# Tuning a nanobody against Imm6

The target is immunity protein Imm6 from Bacillales: MARSSKNKEELLLQSFDILKNNLENNSGKIQDIIVKIAKSNISLAIDMWRYVLTNGEAIIKRDGFHFTSGMLYSLERKIGSEEVIIILNENEDILEYVFGKSDSIYPSYIWDALRYGYIELAEKMYNLVKKNRYKEESLAQIVEEICDSFASEFDYIQDVDDDDDDSYEEEENQANEVASVLLKWVGNLKDKEAKARITVALIDYV

The starting nanobody, numbered sequentially along its chain, is: DVQLQASGGGSVQAGGSLRLSCVASQNPSSFRTTGWYRQVPGSQRERVALILYSRIFYAGSVEGRFTISRDNAKNSIYLQMNNLKPEDSAVYYCRARNRDKYWGQGTQVTVSS

Structure prediction before any mutation:
């Protein structure tokens, strides 16, 4: 019986209700509350996060608070990277804030979406970043970082002996699917040097 | 060093159910794939169900009847087998893979008509 866990959740909720009225002085504690609740009650944690995004926009934009990046990092450490991807996939308003309005860049979460097989989500994330970025260099850096992660994760697939692994087809199909998406993003880059470096890194999938 | 321990096999009448468990020595989410295979004497081992990161795949002969799942907190992978048929009788093995393959010892499933 998780009675003490439910009691702790109620105390955290009560604390949140008090502290939310002064976000500029309490944003760190608010973040800590949300992350602690996420372990046992993700739905409540998401509602709290949504409240902060709706009511604390001015505070979230200031460097001293870095609320969104700190939230994602702390959530990932608490509940795992795949669960963070699931949260983003199921909560479009949070997704759009993280990738469309936040002034931080999150290429590792786009990579996580790709490798966990959330292809449509990864495309949404990429398009939100692309739509809200006017500097080609920043987009090229994001794409290159994701492609480097892909190469590191899937490079050995080309070396696997097909005779030894009945499940290889699915792994190869996933790698080809992700590579197809990445090659499309690379093809749209205007930075010729970045495009050339990435093409070399992905050559076995061209 | 990765160790996998499969259990939960047994004898059951056709139409019955069994749940196989596989306990890993480390978190199953650290593997690219985790899955269940089966082998009838004299035949090659065949894939029954696979988790590839978050995607799940089943052999056509078991789709709709078998469910693979994972409980990372318990380092466990499960195969729920419903509506069992005599042709499902086999030794069942769990497998985990990154660059190297890791196999559990088999657990016998026998379905009688």
């Amino acid at each position: 019986m998780a009675r003490s866990s439910k009691n702790k959740e109620e105390l955290l909720l009560q604390s949140f209700d008090i502290l939310k009225n002064n976000l500029e002085n309490n944003s760190g504690k608010i973040q800590d509350i949300i992350v602690k609740i996420a372990k046992s009650n993700i739905s409540l944690a998401i509602d709290m996060w949504r409240y902060v995004l709706t009511n604390g926009e001015a505070i979230i934009k200031r460097d001293g608070f870095h609320f969104t990046s700190g939230m994602l990092y702390s959530l990932e450490r608490k509940i795992g990277s795949e669960e963070v991807i699931i949260i983003l996939n199921e909560n479009e308003d949070i997704l759009e804030y993280v990738f469309g309005k936040s002034d931080s860049i999150y290429p590792s979460y786009i990579w996580d979406a790709l490798r966990y097989g959330y292809i449509e989500l990864a495309e949404k994330m990429y398009n939100l970043v692309k739509k809200n970025r006017y500097k080609e260099e920043s987009l090229a850096q994001i794409v290159e970082e994701i492609c480097d992660s892909f190469a590191s994760e899937f490079d050995y697939i080309q070396d696997v002996d097909d005779d030894d692994d009945d499940s290889y087809e699915e792994e190869e199909n996933q790698a080809n699917e992700v590579a197809s998406v990445l090659l499309k993003w690379v093809g749209n880059l205007k930075d010729k040097e970045a495009k050339a470096r990435i093409t070399v890194a992905l050559i076995d999938y061209v | 060093d990765v160790q996998l321990q499969a259990s939960g096999g047994g004898s059951v009448q056709a139409g019955g159910s069994l749940r196989l468990s596989c306990v890993a020595s480390q978190n199953p989410s650290s593997f690219r794939t985790t899955g269940w295979y089966r082998q009838v004497p004299g035949s090659q081992r065949e894939r029954v169900a696979l988790i590839l990161y978050s995607r799940i795949f089943y052999a056509g002969s078991v789709e709709g009847r078998f469910t693979i799942s994972r409980d990372n907190a318990k380092n466990s992978i499960y195969l729920q087998m419903n509506n069992l048929k005599p042709e499902d009788s086999a030794v069942y093995y769990c497998r985990a893979r990154n660059r190297d393959k890791y196999w559990g010892q088999g657990t016998q499933v026998t379905v009688s008509s």

All structures and outcomes here come from computing and comparing predicted interfaces, and none is measured.

## 1. R32F, L50D, R55V

This mutant changes the binder's Arg32 in CDR1 and Leu50 and Arg55 in CDR2. Their contacts are unknown, because the starting design cannot be placed reliably on Imm6. With these changes, interaction with the target is predicted to be disfavoured. The mutant's placement is also uncertain, so contacts offer no explanation.

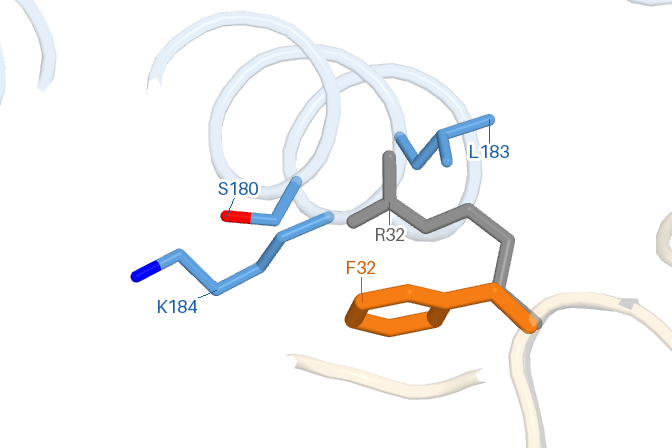
R32F near target Ser180, Leu183 and Lys184, with the old binder overlaid on the new pose (old side chain gray, new orange, target residues blue). Dashes in these pictures mark polar contacts in a single prediction; the text counts only contacts that most of the models share.

## 2. L52V

The binder's Leu52 in CDR2, with no known partners, becomes a shorter valine. By the model's reckoning, this is a weaker binder than the starting design. Neither has a dependable pose from which to read a cause.

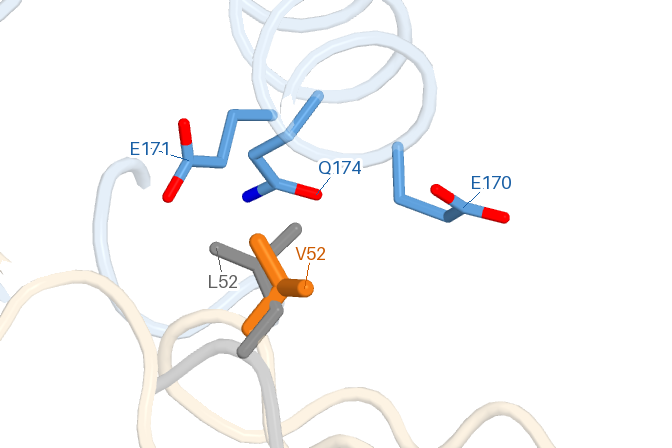
L52V with target Glu170, Glu171 and Gln174.

## 3. Y53W, S54I, R55L

The binder's Tyr53, Ser54 and Arg55, CDR2 neighbours with undefined contacts, all become more hydrophobic. The bottom line is poorer predicted binding. The added nonpolar surface does not give the nanobody a settled site.

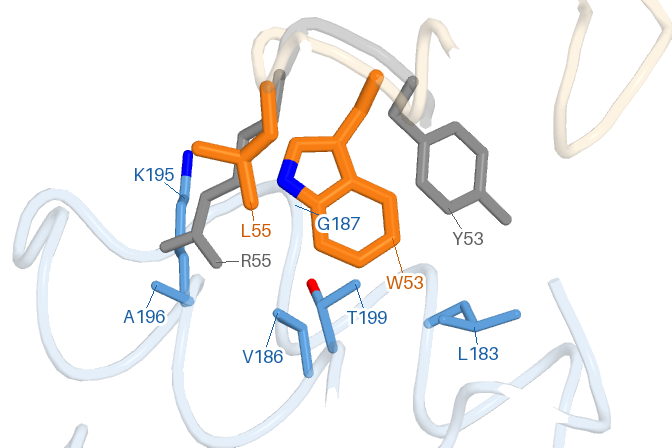
Y53W and R55L near target Leu183, Val186 and Thr199, with the old binder overlaid on the new pose.

## 4. F57S

The binder's Phe57 in CDR2, likewise without assigned partners, trades its ring for a small hydroxyl side chain. Under F57S, interaction is expected to be less favourable. The pose stays unresolved, as does the reason.

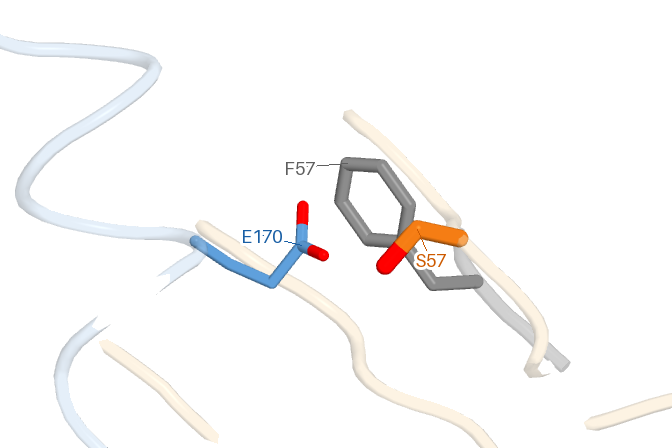
F57S with target Glu170.

## 5. R95Q

The binder's Arg95 in CDR3, whose contacts are also unknown, becomes a neutral glutamine. The model makes this a stronger binder than the start, and it becomes the working design. The nanobody now has a defined pose, although Gln95 only grazes target Ser167. So faint a contact does not explain the gain, which may be indirect.

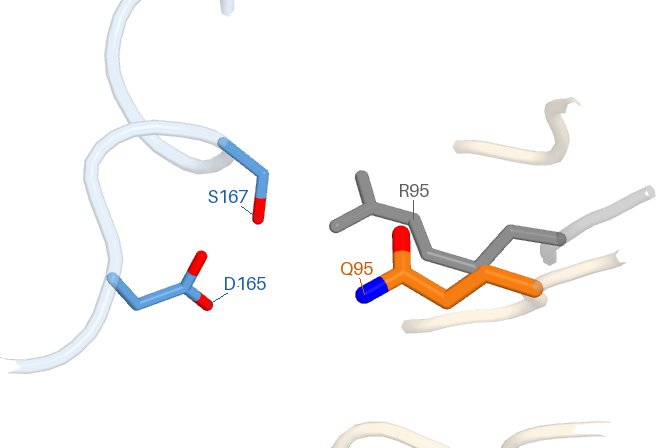
R95Q with target Asp165 and Ser167.

## 6. S54K

The binder's Ser54, which rests against target Glu82 and hydrogen-bonds to it, becomes lysine. The upshot is poorer modelled binding than the working design. Lys54 lies against target Tyr118 and forms no salt bridge with Glu82. In this setting, the new packing probably fails to repay the lost hydrogen bond.

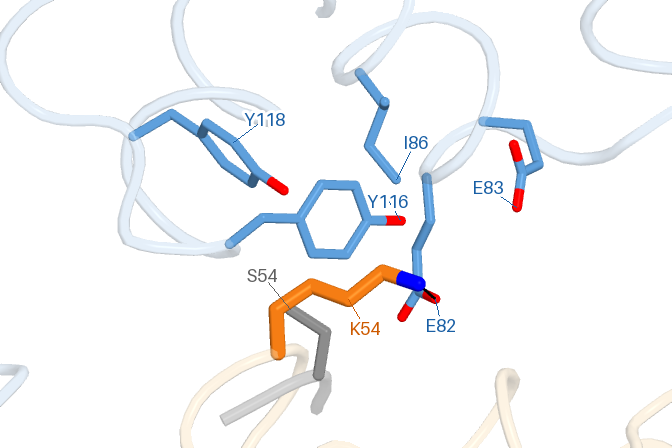
S54K with target Glu82, Tyr116 and Tyr118.

## 7. L52V, S54K, D100N

In the working design, Leu52 sits against target Glu170, Glu171 and Gln174, Ser54 bonds to Glu82, and Asp100 in CDR3 brushes Tyr168. With all three binder residues changed, interaction is predicted to be disfavoured. The mutant can no longer be placed reliably, and the loss cannot be pinned on one change.

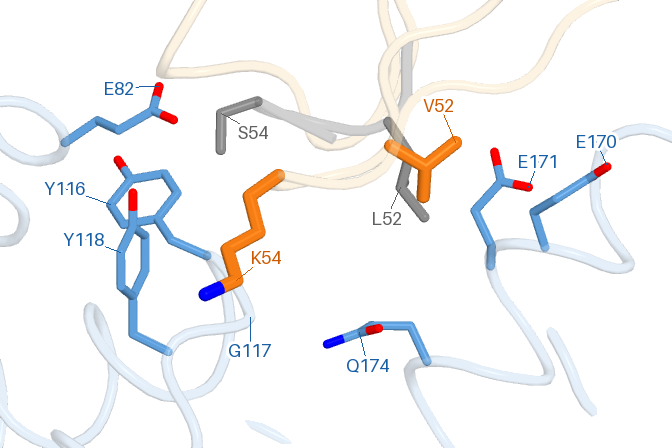
S54K and L52V with target Glu82, Tyr118, Glu170, Glu171 and Gln174.

## 8. R32M, L52V, S54K

The same two CDR2 changes now come with R32M. The binder's Arg32 lies against target Glu153 and Tyr156, forming a salt bridge to Glu153 and hydrogen bonds to its backbone and to Tyr156. By the model's reckoning, this mutant binds more strongly than the working design, and all three changes are carried forward.

Met32 keeps both neighbours and adds target Phe154 and Glu171. Val52 still touches Glu170 and Glu171, while Lys54 lies along Gly117 and Tyr118 and makes a backbone-to-backbone hydrogen bond with target Tyr116. Elsewhere, binder Tyr53 reaches target Gln174, and binder Arg55 meets Asn173 and bonds to its backbone. The binder gives up the salt bridge from Arg47 to Glu170 and the bond from Arg99's backbone to Tyr168.

Flexible, nonpolar methionine plausibly suits the aromatic patch at Phe154 and Tyr156. L52V and S54K each lose when tried alone, so context seems to matter, but no mutant isolates R32M.

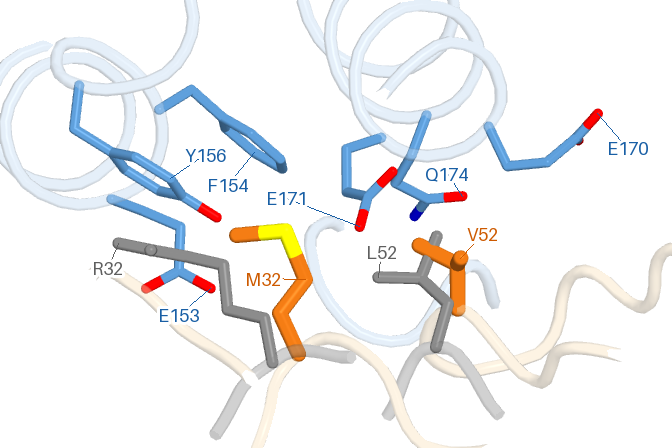
R32M and L52V with target Glu153, Phe154, Tyr156, Glu170 and Glu171.

## 9. S30L, Y53V, F57S

The binder's Ser30 in CDR1 has no consistent partner. Its Tyr53 touches target Arg115, Tyr116, Glu153 and Gln174, with a hydrogen bond to Glu153, and its Phe57 leans on Glu170. The bottom line on changing all three is greatly improved predicted binding, and this becomes the working design.

Val53 retains Tyr116 and Gln174, while Leu30 only skims Arg115 and Ser57 hardly reaches Glu170. Binder Met32 leaves Glu153, and binder Arg55 gains a salt bridge to Glu170. Removing two bulky rings may let CDR2 sit better against this acidic helix, although the credit cannot be divided among the changes.

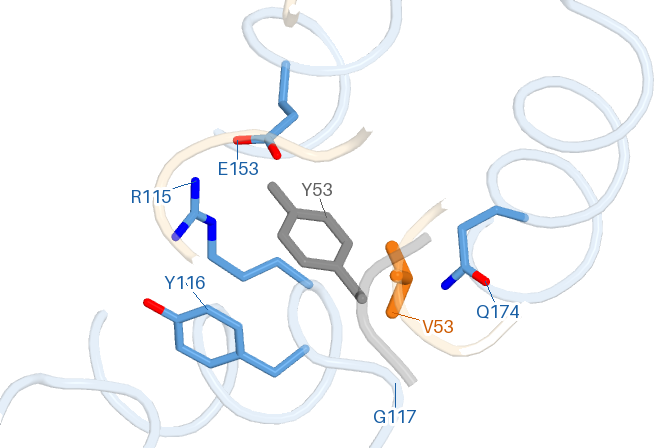
Y53V with target Arg115, Tyr116, Glu153 and Gln174.

## 10. M32F, V53Y, K54S

The binder's Met32 now nestles against target Phe154, Tyr156, Ile157 and Glu171. Val53 meets Tyr116 and Gln174, and Lys54 lies along Gly117 and Tyr118, hydrogen-bonding to the latter. With phenylalanine at 32 and the original residues at 53 and 54, interaction is predicted to be strongly disfavoured.

Phe32 touches only Glu153 and Tyr156. Tyr53 contacts Tyr116, Glu153 and Phe154 and bonds to Glu153, while Ser54 bonds to Tyr116's backbone. Further hydrogen bonds appear from binder Ser57 to target Glu170, and from the backbones of binder Asn98 and Arg99 to Tyr168. However, binder Arg55 loses its Glu170 salt bridge, Asn173 packing and Gln174 hydrogen bond. The larger rings may shift the loops, costing more than the new bonds supply.

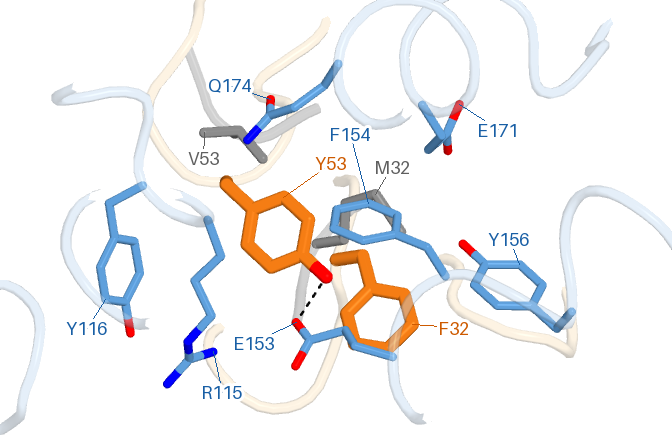
V53Y and M32F with target Tyr116, Glu153, Phe154 and Tyr156.

## 11. S29I, L30F, V52I

Three binder side chains grow: Ser29 in CDR1, which brushes target Glu82, Arg115 and Tyr116; Leu30, which skims Arg115; and Val52, which sits against Glu170 and Glu171. The model rates this a far weaker binder than the working design. No reliable pose remains. Crowding is possible, but there are no contacts to confirm it.

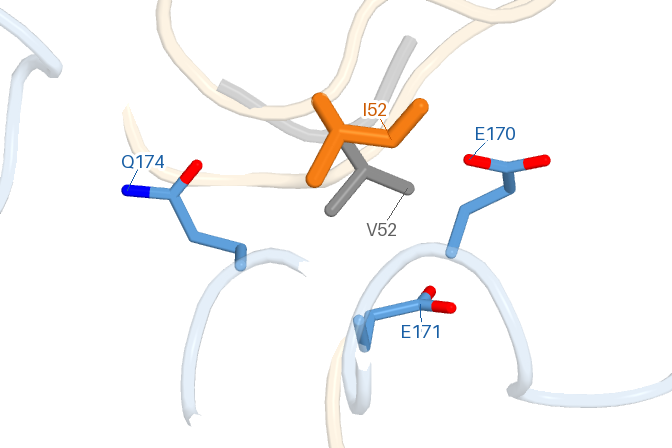
V52I with target Glu170, Glu171 and Gln174.

## 12. S29V, R55K, R99Y

Alongside the peripheral Ser29, two binder arginines change. Arg55 forms salt bridges to target Glu170 and Glu177, lies against Asn173 and Gln174, and hydrogen-bonds to Gln174. Arg99 in CDR3 rests on target Tyr156. The result is much poorer computed binding, with no settled placement. Lysine keeps the charge but lacks arginine's broad guanidinium group, so it may not engage as many partners. The other changes could also be responsible.

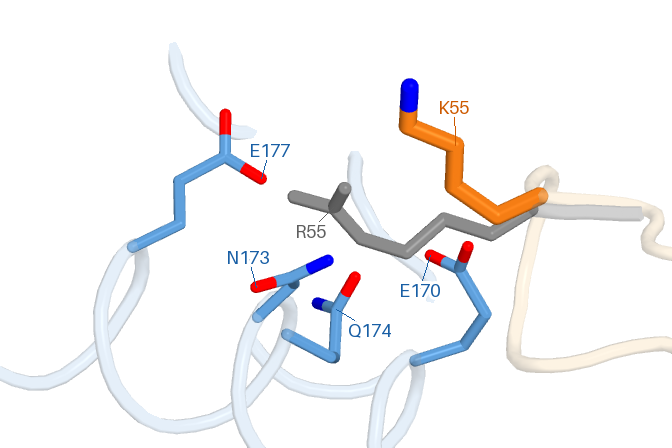
R55K overlaid on the earlier design's pose, with target Glu170, Asn173, Gln174 and Glu177.

## 13. V52H, R55T, R99Y

This mutant replaces the binder's Val52 and Arg55, both on the target helix bearing Glu170, and Arg99 beside target Tyr156. Interaction is expected to be heavily disfavoured, and the pose becomes uncertain. Short, neutral threonine cannot make Arg55's salt bridges, which is a likely contributor, though it is not tested alone.

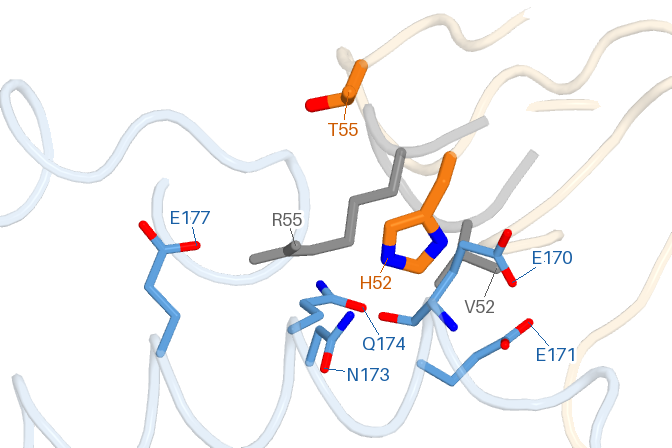
V52H and R55T with target Glu170, Glu171, Gln174 and Glu177.

## 14. S29T, R55E, R97H

The binder's Ser29 and Arg55 change together with Arg97. This CDR3 residue forms a salt bridge with target Glu171, lies against Tyr168 and bonds to Ser167's backbone. By the model's reckoning, the mutant binds far more weakly than the working design. It has no trustworthy pose. Glu55 would probably be repelled by Glu170 and Glu177, and a mostly neutral histidine is unlikely to replace arginine at Glu171.

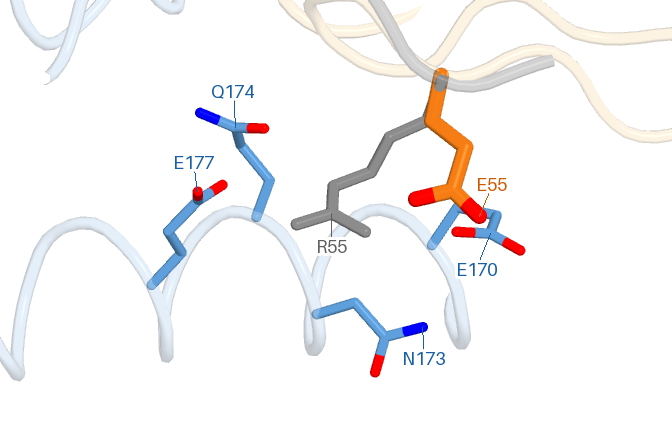
R55E overlaid on the earlier design's pose, with target Glu170, Asn173, Gln174 and Glu177.

## 15. S29L, R99Y, K101H

Here the binder changes at Ser29, at Arg99 beside target Tyr156, and at Lys101 in CDR3, which forms a salt bridge to target Asp164 and a hydrogen bond to Tyr168. The bottom line is far poorer predicted binding.

The nanobody adopts a different pose, with neither Leu29 nor His101 in lasting contact. Tyr99 lies among target Leu13, Phe16, Asp17, Lys20, Leu44, Met48 and Tyr51, and bonds to Asp17. Losing two positive charges may weaken the hold on the acidic site, and the tyrosine's new contacts apparently do not compensate.

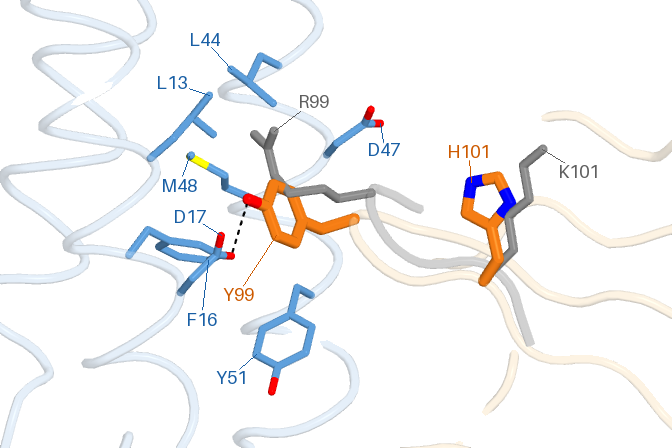
R99Y and K101H with target Phe16, Asp17, Met48 and Tyr51, with the old binder overlaid on the new pose.

## What Imm6 wants from a binder

The best design is mutant 9, which carries S30L, R32M, L52V, Y53V, S54K, F57S and R95Q. Its interface is confidently modelled, and it is predicted to bind far better than the start.

Its sequence is: DVQLQASGGGSVQAGGSLRLSCVASQNPSLFMTTGWYRQVPGSQRERVALIVVKRISYAGSVEGRFTISRDNAKNSIYLQMNNLKPEDSAVYYCQARNRDKYWGQGTQVTVSS

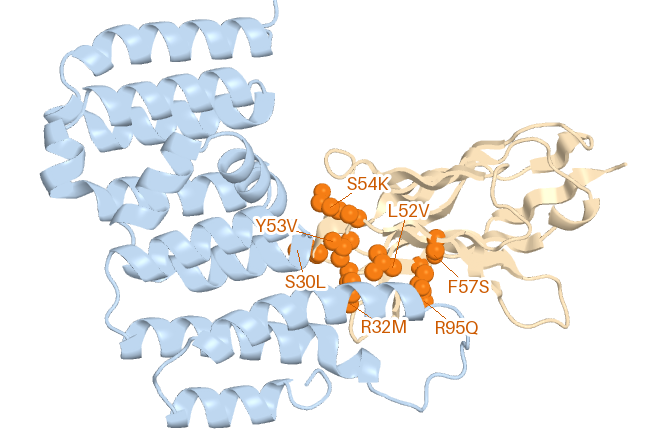
The final complex, with Imm6 pale blue, the nanobody pale orange and side chains that differ from the start as orange spheres.

The predictions favour long, positive side chains facing the target's acids: binder Arg55 at Glu170 and Glu177, Arg97 at Glu171, and Lys101 at Asp164. The binder's Thr33 also bonds to Glu171, and its framework Arg70 and Asn72 engage Glu82, though these three are never varied. Positive charge does not help everywhere, since glutamine is preferred to arginine at 95.

Around these anchors, the favoured combination has flexible, nonpolar Met32 on target Phe154, Tyr156 and Ile157, compact valines at 52 and 53, and a small residue at 57. Binder Lys54 and Arg99 lie against target Tyr118 and Tyr156 respectively. These choices appear to depend on context, as L52V, S54K and F57S each lose alone in earlier backgrounds.

The predictions argue against replacing the charged anchors, putting aromatic rings at 32 and 53, or adding bulk at 29, 30 and 52 beyond the final design. Each of these warnings rests on changes made together, so it applies most firmly to the combinations tried.